# A minibinder against a plant diphosphoinositol-polyphosphate diphosphatase

The surface covered by this minibinder lies on diphosphoinositol-polyphosphate diphosphatase from flowering plants (Mesangiospermae). Strands bearing methionine, phenylalanine and aspartate adjoin helices and loops rich in aromatic and charged side chains.

Target sequence: MKLDTCNGNIEASQSPPTGDDAEREGEEIFVPPLNFAMVDNGIFRSGFPEAANFGFLKSLRLRSVIYLCPEPYPEANSEFLKANGIRLYQFGIDGCKEPFVNIPDDTIREALKVVLDVRNHPVLIHCKRGKHRTGCLVGCLRRMQRWCLSSIFDEYQRFAAAKARVSDQRFIELFDISTFKNNPMSFSCSRK

Starting binder, 63 residues: RKRFPPHSKFFLNIELLSDFPEFLIELMLKNPDIFFGQSSSDPELIEKFKKNLEELYEKRKKR

Structure prediction before any mutation:
Amino acid sequence: MKLDTCNGNIEASQSPPTGDDAEREGEEIFVPPLNFAMVDNGIFRSGFPEAANFGFLKSLRLRSVIYLCPEPYPEANSEFLKANGIRLYQFGIDGCKEPFVNIPDDTIREALKVVLDVRNHPVLIHCKRGKHRTGCLVGCLRRMQRWCLSSIFDEYQRFAAAKARVSDQRFIELFDISTFKNNPMSFSCSRK
Amino acid sequence: RKRFPPHSKFFLNIELLSDFPEFLIELMLKNPDIFFGQSSSDPELIEKFKKNLEELYEKRKKR
């Protein structure tokens, strides 16, 4: 028998009192943004959220968003953040294609400081597709958490898939963690 | 030797999950596969994660 919670599918229609969109109090339809996943307790990742995703993001009770693109944050997204008291941290990284990829080390370091500060949690990290720039930042976080490189690369490739780039993985591999004074969050899953 | 992805140790360790706030546990129970990322998640891993979440949630309700 399947587990009810998994098959509960937000059961907005399980007992729809009216059966129309009036059931805000019942079950909400959760539409996660592109490439969404949990990175850690209070740390999430995704591609660019759209208006259809805002209900889902609200359920995460975000305190902050780390936006890794250089373009101005769209007005609809800015309004959503303001309405929910969510702070925006923008660390613009150009989305260049190989061989023109240039991942700015100091920008990643500044973003990592925000991610490591639990006062910003829950935090959503996103770029355009949630693959390259997001993958670099998360990969560097895993370096701080002392994951072995094969595990870090497996995670990166899980989200970048066919778009995986050697330059991103090399950046993560060469990232110098000796300059951080604060330890990552007090958990570790890289023991083997 | 585990065949699960490395981040699965993180989600399969019920002690690590015990520090999660209750609202997040409830969200993950509703949509456990979403929180792993949709691509190529191992169904066996998702089922084990769901069982751990259910166990943790029930323990918290009895306190």

All structures and outcomes here are computed predictions, not laboratory measurements. Each mutant is made from, and compared with, the current lead.

## Contacts around the target strands

Modeling suggests that, on changing proline 32 to valine and phenylalanine 35 to isoleucine, the binder loses much of its affinity. Binder Pro32 has no steady contact, whereas Phe35 lies against target Phe36, Met38, Phe44 and Leu60. The mutant has no reliable pose, perhaps because isoleucine cannot fill that hydrophobic site, although neither replacement is isolated.

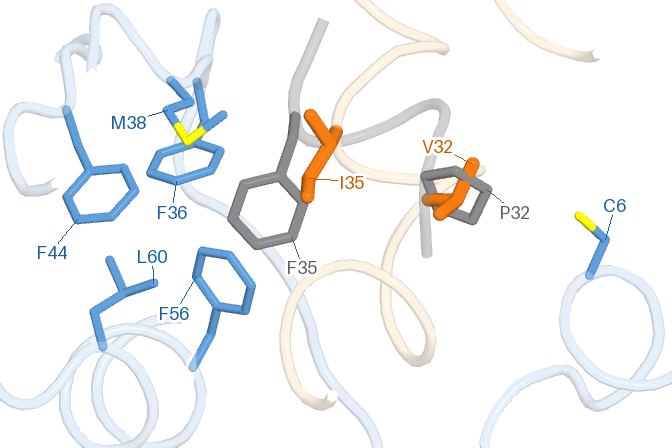
Phenylalanine 35 to isoleucine and proline 32 to valine (old side chains gray, new orange), with target Phe36, Met38 and Phe44 in blue. Only one of the repeated predictions is pictured each time, with dashes for its possible hydrogen bonds; the text follows the consensus of the predictions, so the two can differ.

On this prediction, proline 6 to asparagine, phenylalanine 23 to tyrosine, leucine 24 to methionine and asparagine 31 to phenylalanine would make binding stronger. Binder Tyr23 adds a hydrogen bond to the target Leu60 backbone, Phe31 settles against target Phe30, and Met24 still meets target Phe44. Asn6 gives up packing on target Trp147, which binder Phe4 and Phe10 reach as the pose shifts. Credit cannot be divided, and all four replacements pass into the current lead.

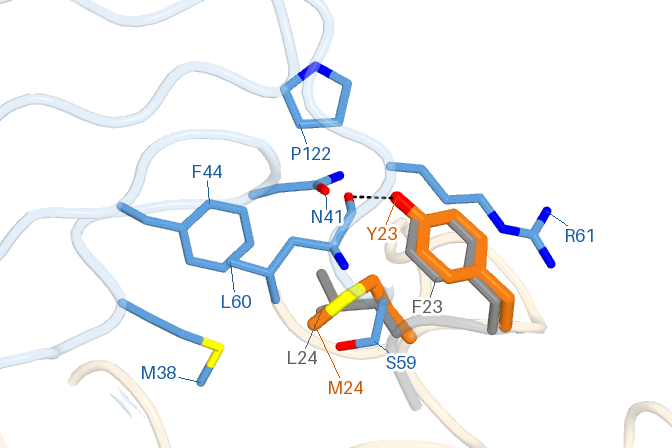
Phenylalanine 23 to tyrosine and leucine 24 to methionine, beside target Phe44, Leu60 and Arg61.

For the mutant carrying aspartate 19 to asparagine, tyrosine 23 to aspartate, methionine 24 to phenylalanine and serine 39 to aspartate, predicted association is strongly disfavored. No dependable pose emerges. Among several possible causes, a short, charged aspartate cannot reproduce the packing of binder Tyr23 against target Leu60 and Arg61.

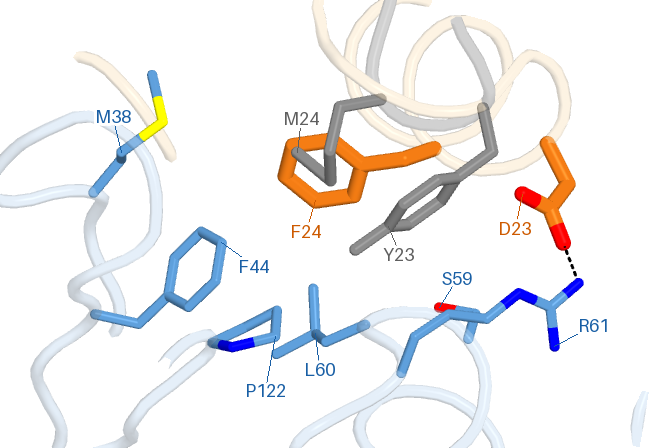
Methionine 24 to phenylalanine and tyrosine 23 to aspartate, beside target Phe44 and Leu60.

## Around target Trp147, Asn41 and Ser59

Modeling indicates a large loss of affinity upon changing phenylalanine 4 to leucine, phenylalanine 10 to leucine, tyrosine 23 to glutamine and serine 39 to threonine. The binder loses rings that rest on target Trp147 and Leu60, which may be why it can no longer be placed with confidence.

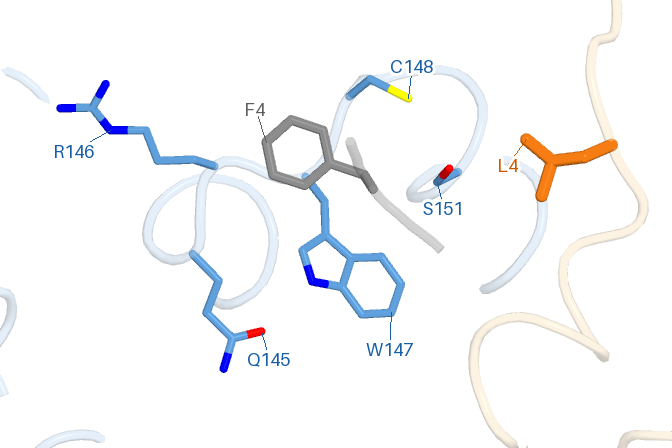
Phenylalanine 4 to leucine, near target Arg146 and Trp147.

Phenylalanine 10 to tryptophan with leucine 27 to phenylalanine is predicted to weaken binding. Both larger side chains extend their reach, Trp10 to target Met38 and Phe27 to target Phe56 and Leu60. However, the pose shifts, parting binder Phe4 from target Trp147 and binder Phe11 from target Val39. The added bulk may displace existing packing.

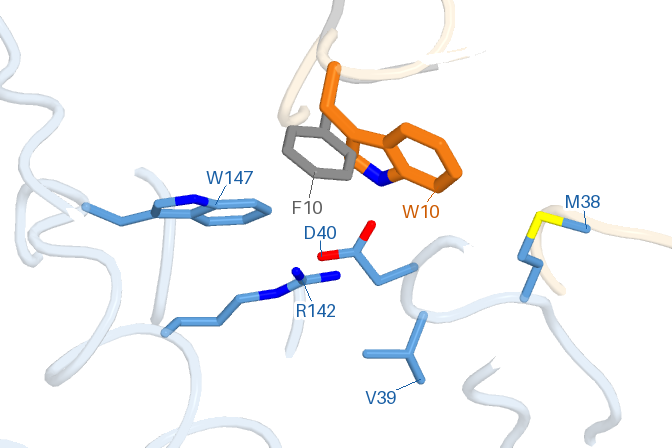
Phenylalanine 10 to tryptophan, among target Met38, Asp40 and Trp147.

With aspartate 19 to tyrosine and phenylalanine 20 to glutamate, computed association is far less favorable. In the current lead, the Asp19 backbone hydrogen-bonds to target Asn41, and Phe20 covers target Met38 and Asn41. The mutant finds no credible pose, plausibly because a carboxylate suits the methionine surface poorly.

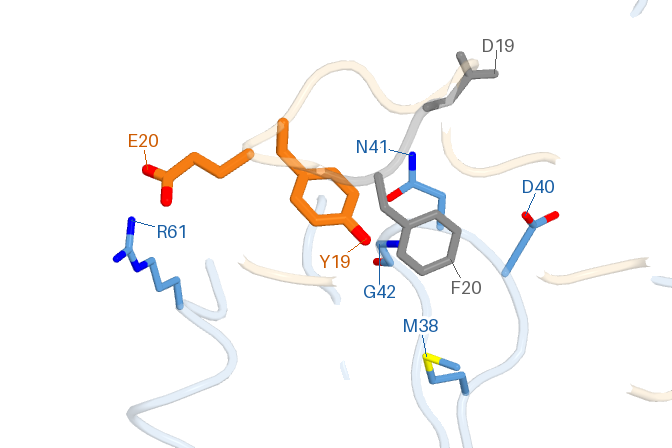
Aspartate 19 to tyrosine and phenylalanine 20 to glutamate, near target Met38 and Asn41.

Modeling suggests that affinity falls sharply with phenylalanine 4 to tyrosine and leucine 27 to phenylalanine. Binder Tyr4 loses the hold that Phe4 has on target Arg146 and Trp147. Binder Phe27 again reaches target Leu60, while binder Tyr23 stops packing there, so the two rings may compete.

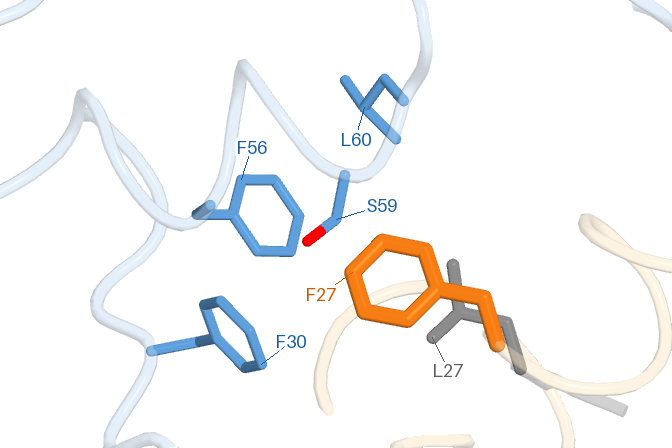
Leucine 27 to phenylalanine, with target Phe30, Phe56, Ser59 and Leu60.

On this prediction, phenylalanine 20 to isoleucine and tyrosine 23 to phenylalanine would make binding much weaker. Both positions keep their packing partners, but the hydrogen bond to target Leu60 disappears with the hydroxyl, and binder Gln38 leaves target Ala37 and Phe159. These changes only partly explain so large a loss.

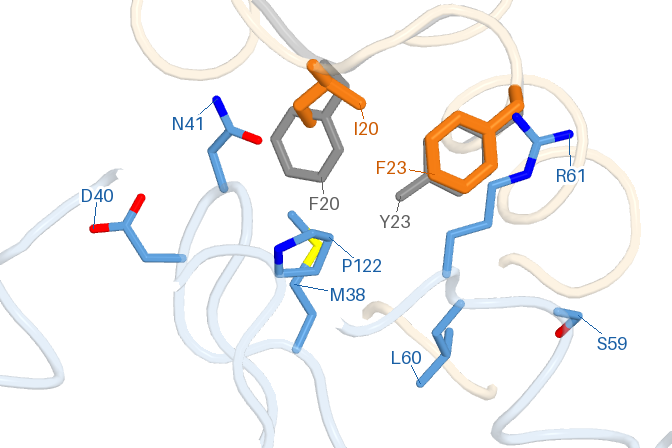
Tyrosine 23 to phenylalanine and phenylalanine 20 to isoleucine, with target Met38, Asn41 and Leu60.

## Polar contacts and neighboring packing

For the mutant carrying histidine 7 to serine, phenylalanine 31 to asparagine, glutamine 38 to isoleucine and serine 39 to proline, predicted association is disfavored. Binder positions 7 and 39 lose hydrogen bonds to target Glu155 and Arg158, Asn31 only grazes target Phe30, and Ile38 has no steady partner. Proline may also distort its helix.

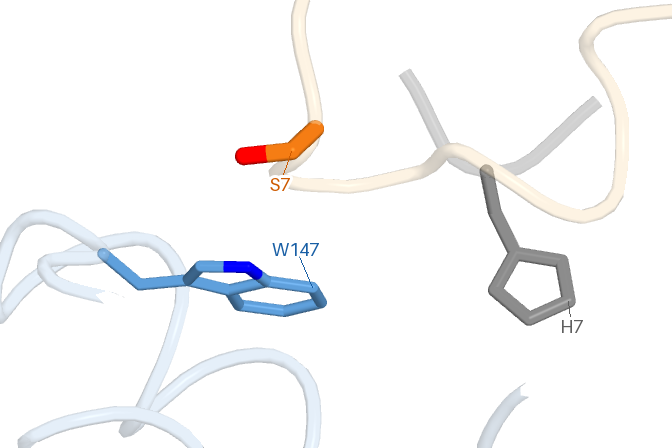
Histidine 7 to serine, near target Trp147.

Modeling points to a steep drop in affinity on changing phenylalanine 20 to lysine and serine 39 to glutamate. No trustworthy pose remains. A charge again replaces the ring over target Met38, a likely cause, although the backbone bond from binder Ser39 to target Arg158 may also matter.

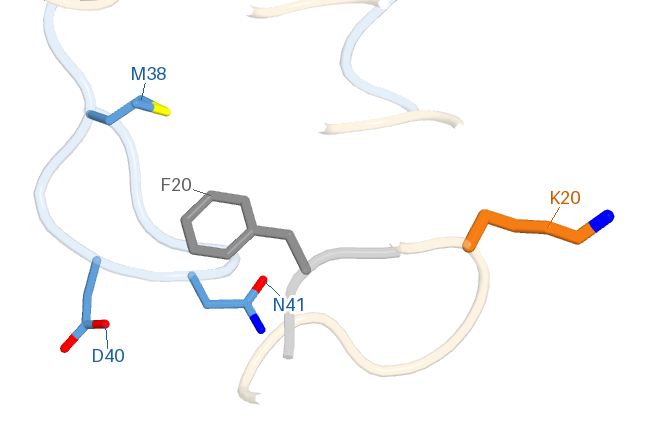
Phenylalanine 20 to lysine, beside target Met38, Asp40 and Asn41.

Tyrosine 23 to aspartate with methionine 24 to alanine is expected to weaken binding greatly. The mutant cannot be positioned reliably, probably because the shortened side chains leave target Phe44, Leu60 and Arg61 poorly covered.

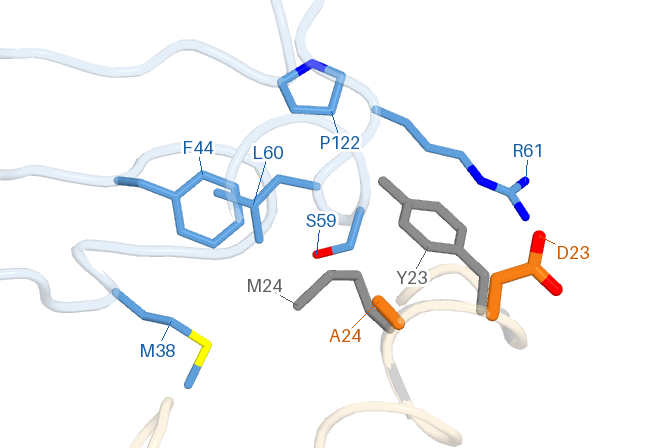
Tyrosine 23 to aspartate and methionine 24 to alanine, with target Phe44, Leu60 and Arg61.

With lysine 2 to leucine, histidine 7 to arginine, phenylalanine 20 to tryptophan and serine 39 to glutamine, computed association is less favorable. Binder Leu2 stays peripheral, while Trp20 keeps its packing and hydrogen-bonds to target Asn41. Binder positions 7, 19 and 39, however, lose their bonds to target Glu155, Asn41 and Arg158, which may outweigh that gain.

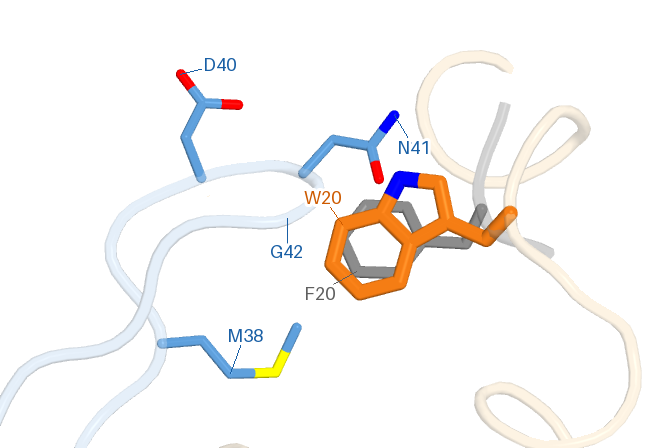
Phenylalanine 20 to tryptophan, beside target Met38 and Asn41.

## Target Asp40 and the flanking helices

Modeling suggests a severe loss of affinity with proline 5 to glutamate, phenylalanine 10 to tyrosine, phenylalanine 20 to lysine and leucine 27 to arginine. Charges replace nonpolar side chains facing target Met38 and Phe30, possibly explaining the lack of a settled pose. The effect of binder Tyr10 cannot be separated.

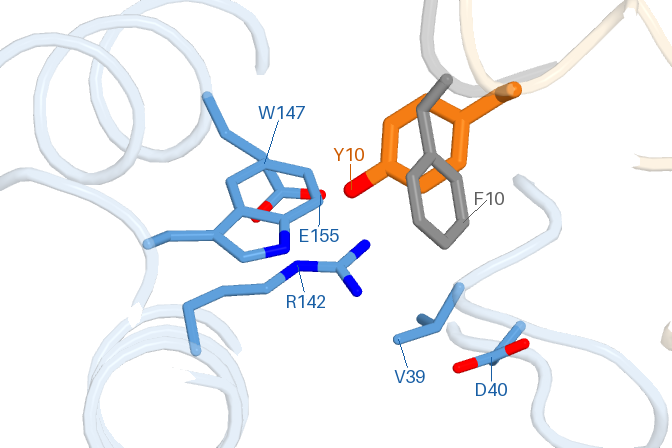
Phenylalanine 10 to tyrosine, near target Asp40, Arg142 and Trp147.

On this prediction, phenylalanine 10 to methionine and leucine 16 to tyrosine would strengthen binding. Binder Leu16 has no steady contact, but Tyr16 hydrogen-bonds to target Asp40 and the backbone of target Asn41. Binder Met10 still packs against target Asp40 and Trp147, and its flexibility may accommodate the tyrosine. Binder Arg3 also gains contact with target Phe187. This mutant becomes the current lead.

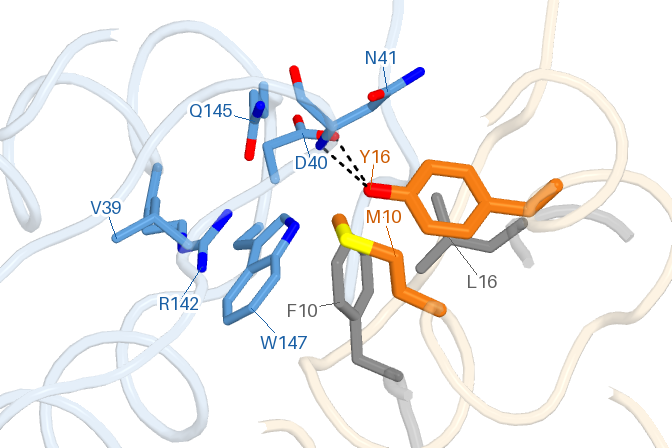
Phenylalanine 10 to methionine and leucine 16 to tyrosine, with target Asp40, Asn41 and Trp147.

For the mutant carrying leucine 27 to tyrosine and serine 39 to glutamate, predicted association is disfavored. Binder Tyr27 hydrogen-bonds to target Ser59 and packs more widely, while position 39 still only brushes target Arg158. The pose shifts, drawing binder Phe11 off target Val39 and binder Gln38 off target Phe159, so a ring here again seems costly elsewhere.

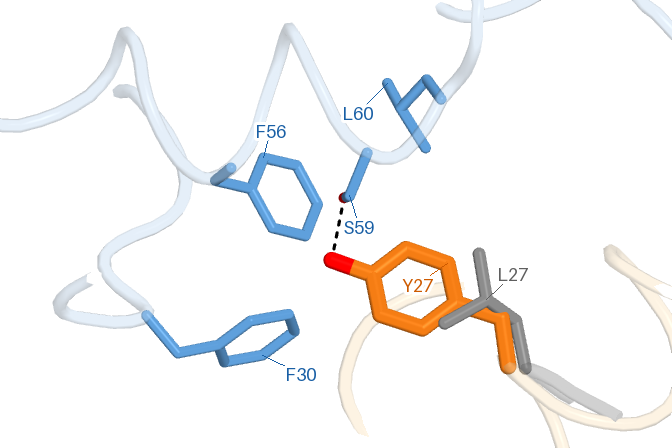
Leucine 27 to tyrosine, with target Phe30, Phe56, Ser59 and Leu60.

Modeling suggests that, with proline 5 to lysine and histidine 7 to glutamine, the binder roughly retains its affinity. Binder Lys5 keeps the backbone hydrogen bond to target Ser151, though packing on target Phe187 is lost, and Gln7 bonds to the target Met38 backbone as histidine does. The preserved bonds may explain the tolerance, and neither replacement is kept.

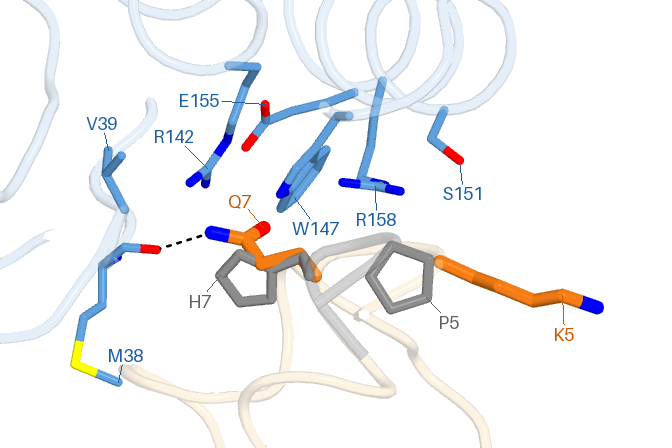
Histidine 7 to glutamine and proline 5 to lysine, near target Met38, Trp147 and Ser151.

## The interface as a whole

The best design carries Asn6, Met10, Tyr16, Tyr23, Met24 and Phe31, and is predicted to bind far better than the start.

Final sequence: RKRFPNHSKMFLNIEYLSDFPEYMIELMLKFPDIFFGQSSSDPELIEKFKKNLEELYEKRKKR

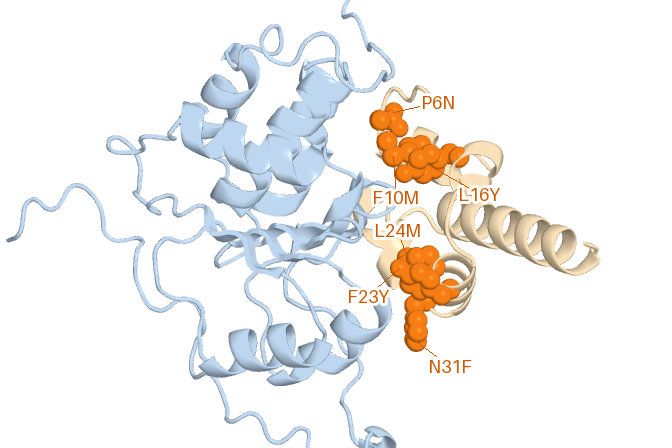
The final complex, with the target pale blue, the binder pale orange and side chains differing from the start as orange spheres.

The predictions favor a hydrophobic center, with binder Phe11, Phe20 and Phe35 around target Met38, binder Met24 on target Phe44 and binder Phe31 on target Phe30. Around it they favor hydrogen-bonding tyrosines, at position 16 toward target Asp40 and Asn41 and at position 23 toward the target Leu60 backbone. Methionine suits binder position 10 alongside Tyr16, and histidine or glutamine serves at position 7.

Because replacements always come in groups, these preferences are inferences. On that basis, the predictions argue against charges at binder positions 20 and 23, replacing Phe4 or Phe35, and exchanging Leu27 for an aromatic ring, whose extra local contacts come with losses elsewhere.